The binder covers a mostly helical patch on a DUF86 domain-containing protein from the Parcubacteria group. Methionines and a phenylalanine give this surface a greasy middle, with charged and polar residues around the rim.

Target: MKKDNTLYLRNIIDKAGEALSFCAGVTLPDFLQNNMIQSAVVMKLIVIGEEARKLPHEITDSIDLPWRMIMGFRNMAVHEYFNLDLGQVWVTVQEDLPELIRKSKKYLESTATQ

Starting binder, a 69-residue minibinder: NDFKAFFKLVISYLLSMLKEAETKKEARRYFRKYQVKLEDYRKRSKGRFDESVIKLLNEFEEVYREKMQ

Computed backbone of the complex, before any changes:
């Protein structure tokens, strides 16, 4: 059975979507006061980083994303979890995750039509 | 989109590690990681850094300079 090399990319899309949904309707002050939402978001970023490490170079070379930084989320969160800049985490979710999803979905759509 | 927010998160993490470095060897290791991330971002941003990025980079390099004295 042929290995599905897009499985990890679909997982990344799903987890990024979940992180966005946790923040839906949540202001930055609310986020900074809610440890449960903070932990849920950080966990999704960790999983995104772990799944990105599993991507074949064919995929990472084809999608213009900062894969090396994305792959590093796990180490960053484990070492400095209590010292993470949570304001910057919130901004990253709002500003960068939508583009991550868009570019990843575009890749899947382009390969599916062949 | 150049993933500025993500870059700042990563550099802030490395800065936190640099501030806690106990030896010059550790400080050099974090500086080299910083240089790699900066070069990647420079390419992605086409060398265009806004004020918030410049301030963070300046802080990183100032702390490094102090550690290496």
């Amino acid at each position: 059975m042929k290995k599905d090399n897009t499985l990890y990319l679909r997982n990344i899309i799903d987890k990024a979507g979940e992180a966005l949904s946790f923040c839906a309707g949540v202001t930055l002050p609310d986020f900074l006061q809610n440890n449960m939402i903070q932990s849920a978001v950080v966990m999704k970023l960790i999983v995104i980083g772990e799944e990105a490490r599993k991507l074949p170079h064919e995929i990472t070379d084809s999608i213009d994303l900062p894969w090396r930084m994305i792959m590093g989320f796990r180490n960053m969160a484990v070492h400095e979890y209590f010292n993470l800049d949570l304001g910057q985490v919130w901004v990253t979710v709002q500003e960068d995750l939508p583009e991550l999803i868009r570019k990843s979905k575009k890749y899947l759509e382009s390969t599916a039509t062949q | 989109n150049d993933f500025k927010a993500f870059f700042k998160l990563v550099i802030s993490y490395l800065l936190s590690m640099l501030k806690e470095a106990e030896t010059k060897k550790e400080a050099r290791r974090y500086f080299r990681k910083y240089q790699v991330k900066l070069e990647d971002y420079r390419k992605r941003s086409k060398g265009r850094f806004d004020e918030s990025v410049i301030k963070l980079l300046n802080e990183f390099e100032e702390v490094y300079r102090e550690k290496m004295q």

Nothing here is measured: every structure and every effect is predicted. Each trial mutates the baseline, the best design so far, and is compared with it. Residues cited with numbers up to 44 are the binder's, and those from 64 upward are the target's.

Problem: Is binding predicted to survive N to E at position 1, L to I at position 9 and Y to F at position 13 intact?

Solution: No, it weakens greatly, and no reliable pose emerges. In the baseline, binder N1 lies by the target's acidic E95 and E99, L9 touches F73, M76, Q88 and V89, and Y13 touches M76, H79 and E80. Charge repulsion, altered branching or the missing hydroxyl could each matter, but this trial cannot separate them.

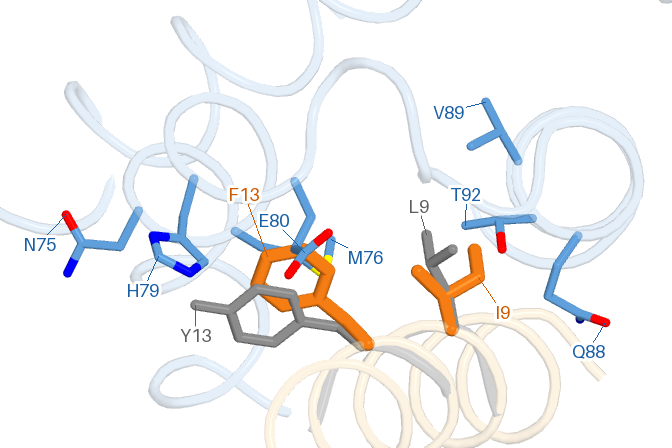
L to I at position 9 and Y to F at position 13, laid onto the baseline pose near target M76, E80 and V89, with old side chains gray, new ones orange and target residues blue. Dashes in these pictures mark polar contacts in a single prediction; the text counts only contacts that most of the models share.

Problem: Is K to Y at position 37 expected to keep, gain or lose binding?

Solution: It is likely to gain binding. This second-helix lysine touches only target M69, whereas tyrosine reaches R68 too. A ring plausibly suits methionine and arginine better than a positive charge does. Elsewhere, binder V10 takes over from L9 against target M76. Y37 joins the baseline.

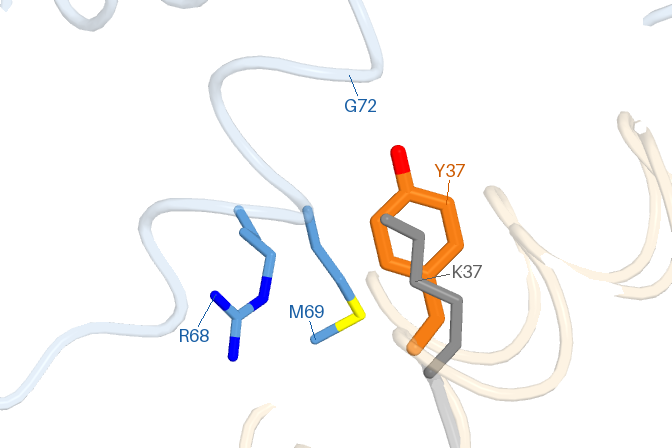
K to Y at position 37, with target R68, M69 and G72.

Problem: Is the variant with F to L at position 6 predicted to bind worse than the baseline?

Solution: No, it is better. In the first helix, leucine gives up target I70 but keeps M69, F73, T92 and the backbone hydrogen bond to D96. Binder L9 gains T92 and D40 gains M69, while a few other contacts go. The smaller side chain may let the helices settle differently. L6 is carried forward.

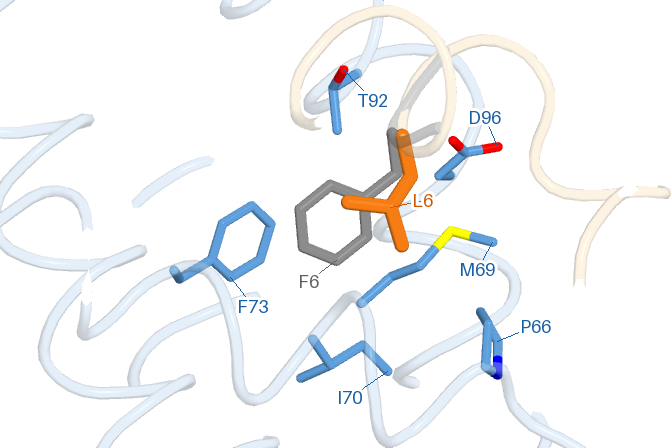
F to L at position 6, with target M69, I70, F73 and T92.

Problem: What does Y to L at position 37 do to predicted affinity?

Solution: It reduces it, so Y37 stays. Leucine still touches target R68 and M69, although binder V10 loses M69. A flat ring may cover these long side chains better than a branched chain can.

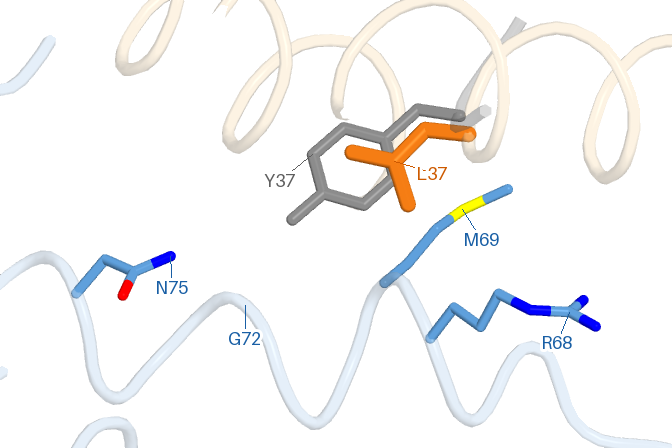
Y to L at position 37, with target R68 and M69.

Problem: Does modelled binding survive F to Y at position 7 intact?

Solution: No, it weakens, and F7 stays. The first-helix ring keeps target M69 and adds P66, while binder D40 trades M69 for a salt bridge with R68. The hydroxyl may be awkward in nonpolar surroundings, but the contacts offer no clear explanation.

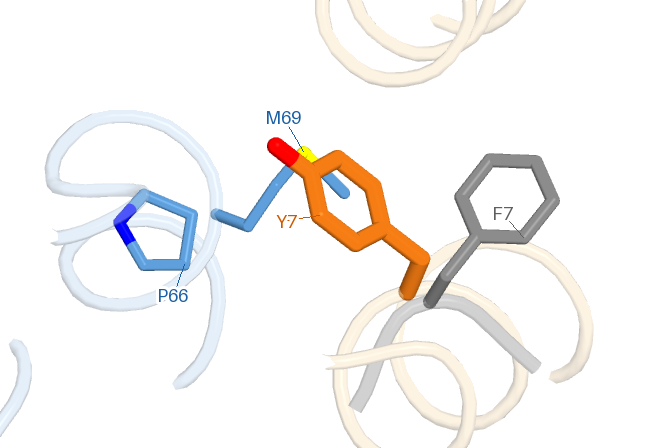
F to Y at position 7, with target P66 and M69.

Problem: Should we expect F to P at position 3, A to L at position 5 and V to D at position 36 to keep, gain or lose binding?

Solution: They are likely to lose a great deal, with no dependable pose. In the baseline, binder F3 rests on L65, P66, D96 and E99, A5 on V91 and T92, and V36 on R68. Proline removes a broad ring and restricts the backbone, but the blame cannot be assigned.

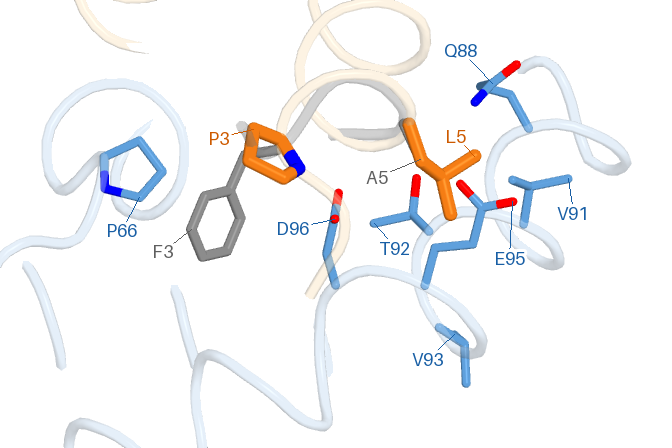
F to P at position 3 and A to L at position 5, laid onto the baseline pose near target P66, V91, T92 and D96.

Problem: Is the variant with K to D at position 4, A to Y at position 5 and Y to I at position 13 a worse predicted binder?

Solution: Yes, far worse, and its placement is uncertain. Binder K4 only grazes target D96, though aspartate could repel it. Tyrosine adds bulk by V91 and T92, and isoleucine cannot make Y13's hydrogen bond to the N75 backbone. Any of these could contribute.

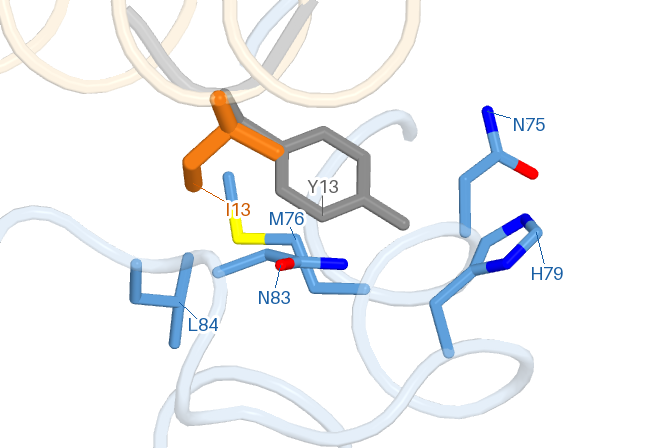
Y to I at position 13, laid onto the baseline pose near target N75, M76, N83 and L84.

Problem: What is A to Y at position 5, alone, predicted to do to affinity?

Solution: It reduces it, so A5 stays. Tyrosine keeps alanine's contacts with target Q88, V91 and T92 and adds E95 and D96. Meanwhile, binder N1 loses a hydrogen bond to D96, and R44 nears the like-charged K103. Whether those shifts explain the loss is unclear.

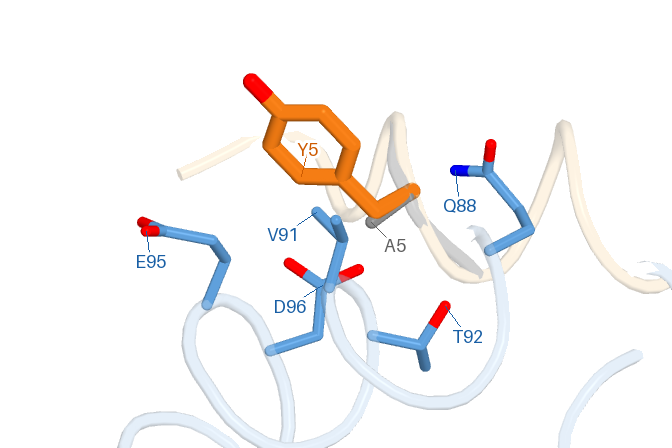
A to Y at position 5, with target V91, T92, E95 and D96.

Problem: Does predicted binding come through F to L at position 3 intact?

Solution: No, it weakens sharply, leaving no trustworthy pose. Binder F3, in the opening loop, spans target L65, P66, D96 and E99. Leucine is also hydrophobic, so the ring's size and shape probably matter. F3 stays.

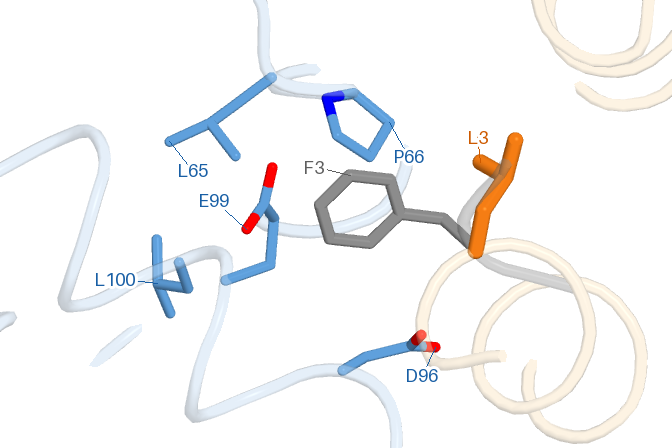
F to L at position 3, laid onto the baseline pose near target L65, P66, D96 and E99.

Problem: Are Y to L at position 13, V to E at position 36 and K to R at position 43 expected to keep, gain or lose binding?

Solution: They are likely to gain binding, and all three enter the baseline. L13 exchanges tyrosine's polar neighbours, target N75 and N83, for F73, while keeping M76 and L84. On the second helix, E36 adds a salt bridge to its contact with R68, and R43 pairs with D64 where lysine had no steady partner. Greasier packing and complementary charges may both help, but no mutation earns the credit alone.

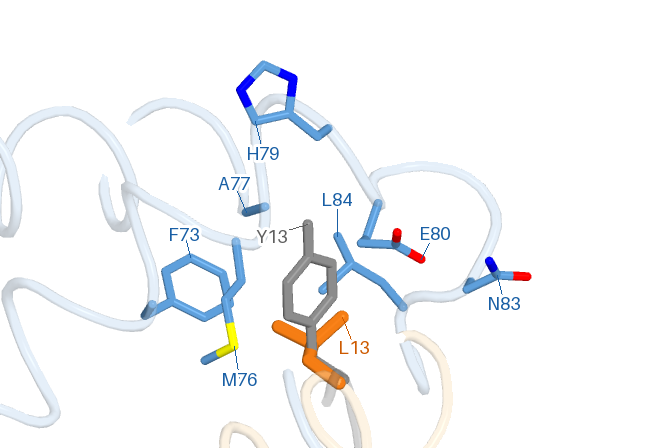
Y to L at position 13, with target F73, M76 and L84.

Problem: Is the variant with N to H at position 1 predicted to bind worse?

Solution: No, it is about equivalent, and N1 stays. Histidine keeps the hydrogen bond to the target E95 backbone and the contact with E99, adding a bond to D96. At a probably mobile chain end, that may be worth little.

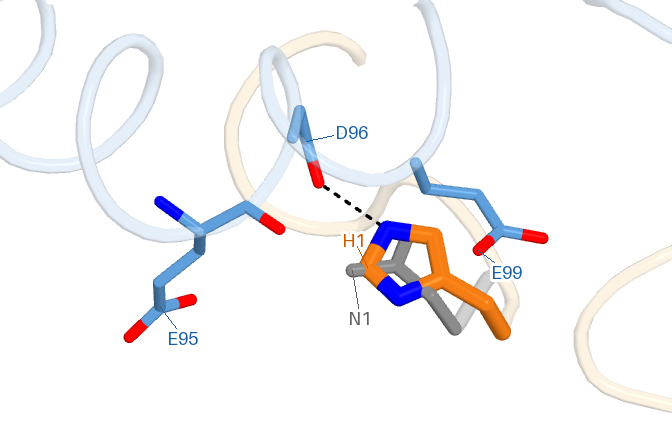
N to H at position 1, with target E95, D96 and E99.

Problem: How does S to R at position 16 affect computed affinity?

Solution: It leaves it much the same, so S16 stays. This first-helix serine hydrogen-bonds to target E80 and N83. Arginine bonds to N83 and lies against it, but forms no salt bridge with E80, so its charge apparently goes unused.

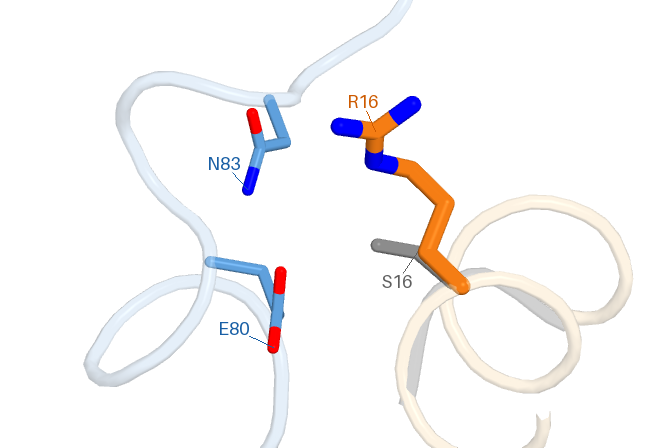
S to R at position 16, with target E80 and N83.

Problem: Is binding expected to survive F to Y at position 3?

Solution: Yes, essentially intact, and the baseline stands. Tyrosine keeps all four of phenylalanine's partners and hydrogen-bonds to target K103, while binder R44 loses some contact with D64. Set beside the leucine result, this suggests the ring is what counts.

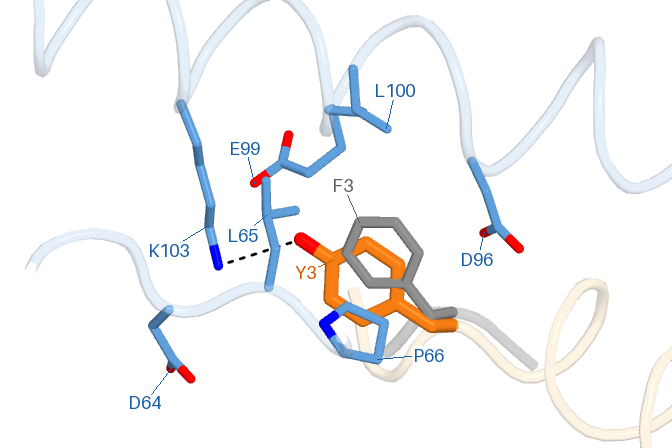
F to Y at position 3, with target L65, P66, E99 and K103.

Problem: Would you expect A to H at position 5 to keep, gain or lose binding?

Solution: It is likely to keep it, and A5 stays. Histidine retains target V91 and T92, reaches E95 and D96, and adds a hydrogen bond to Q88. These polar rim contacts may merely replace contacts with water.

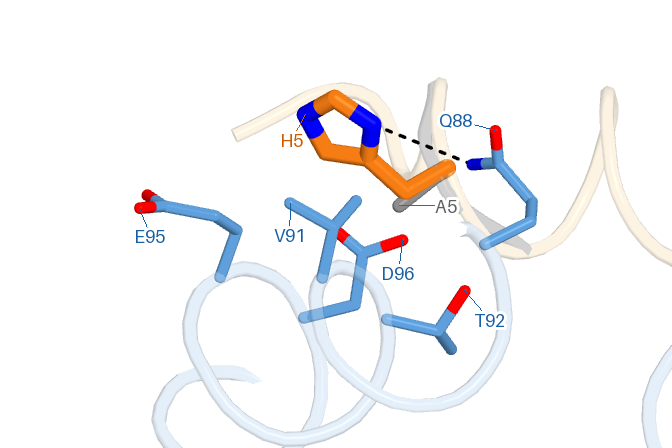
A to H at position 5, with target Q88, T92, E95 and D96.

Problem: Is modelled binding worse with Y to F at position 37?

Solution: No, it is roughly equivalent, so Y37 stays. Phenylalanine covers target R68 and M69 as tyrosine does, and also touches M76. The hydroxyl appears dispensable.

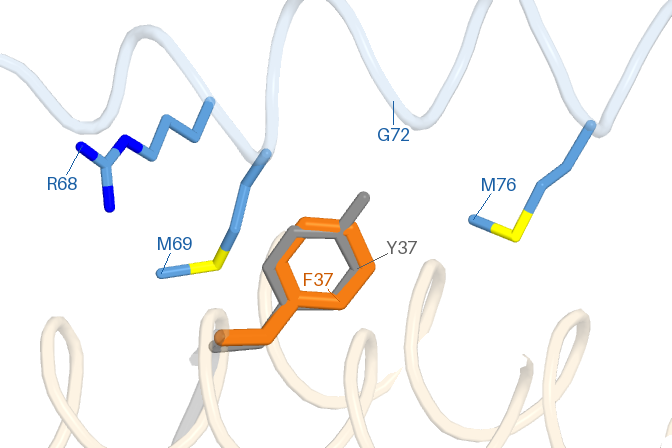
Y to F at position 37, with target R68, M69 and M76.

Problem: What do F to L at position 3, L to R at position 6 and L to H at position 13 do to predicted affinity?

Solution: They reduce it greatly, and no convincing pose remains. Arginine brings charge to L6's place by target M69 and T92, and histidine brings polarity to L13's place by F73, M76 and L84. Both look unsuitable, but leucine at position 3 is already very damaging alone, so neither can be judged.

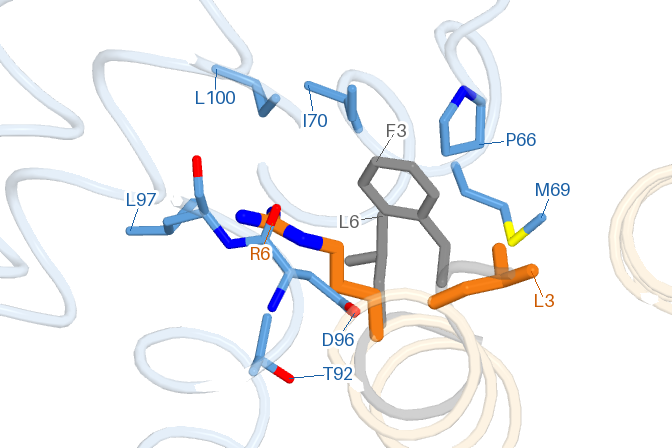
F to L at position 3 and L to R at position 6, laid onto the baseline pose near target P66, M69 and T92.

Problem: Does computed binding survive K to N at position 8?

Solution: Yes, about intact, and K8 stays. Both side chains touch only target Q88 from the first helix, and binder A5 loses its backbone bond to Q88 at no evident cost. The positive charge seems unnecessary.

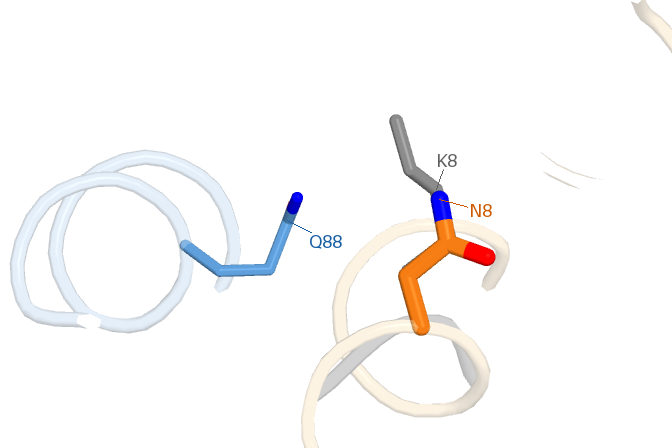
K to N at position 8, with target Q88.

Problem: Is Y to Q at position 37 predicted to keep, gain or lose binding?

Solution: It is likely to lose much binding, so Y37 stays. Glutamine touches target M69 but hydrogen-bonds to the R68 backbone instead of packing against that residue. Binder V10 and D40 lose M69, and E36 loses its packing with R68. The ring may support this whole cluster.

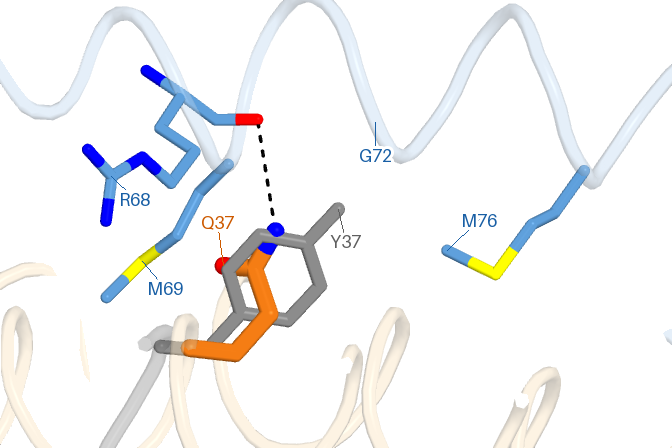
Y to Q at position 37, with target R68 and M69.

Problem: On the present baseline, is the variant with A to Y at position 5 predicted to bind worse?

Solution: No, it is about equivalent, and A5 stays. Tyrosine again adds target E95 and D96 to alanine's contacts, this time without the shifts at binder N1 and R44. Its earlier penalty may depend on the surrounding design, but it helps in neither setting.

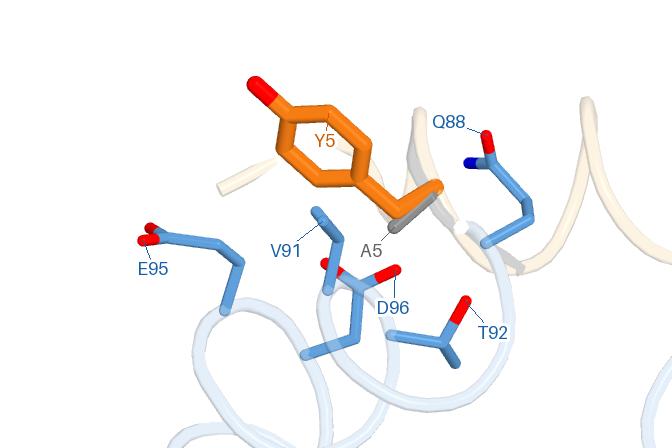
A to Y at position 5, with target V91, T92, E95 and D96.

The best design carries L6, L13, E36, Y37 and R43. It is predicted to bind far better than the start, with a confidently modelled interface.

Final binder: NDFKALFKLVISLLLSMLKEAETKKEARRYFRKYQEYLEDYRRRSKGRFDESVIKLLNEFEEVYREKMQ

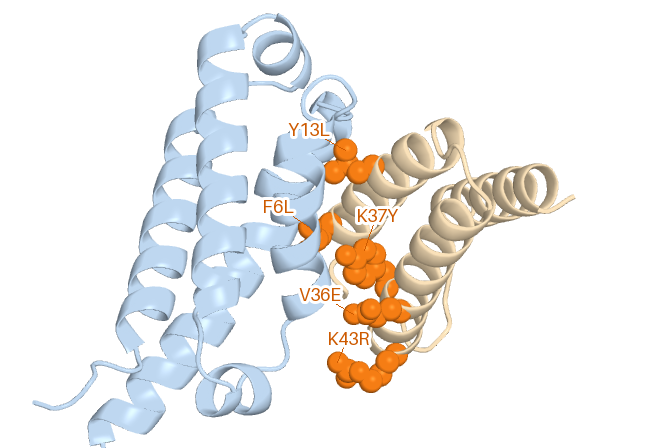
The final complex, with the target pale blue, the binder pale orange and side chains that differ from the start as orange spheres.

For this target, the predictions favor two aromatic anchors on the binder, either F or Y: position 3 against target L65 and P66, and position 37 against R68 and M69. Between the binder's first helix and target M69, F73 and M76, they favor nonpolar packing from L6, F7, L9, V10 and L13, with leucine preferred to phenylalanine at position 6. At the rim, binder E36 and R43 complement target R68 and D64, although their benefit is seen only together with L13.

The predictions argue against leucine at either anchor, glutamine or lysine at position 37, and tyrosine at position 7. Positions 1, 5, 8 and 16 tolerate some change, but none of the single mutations there improves predicted binding, even when it adds contacts.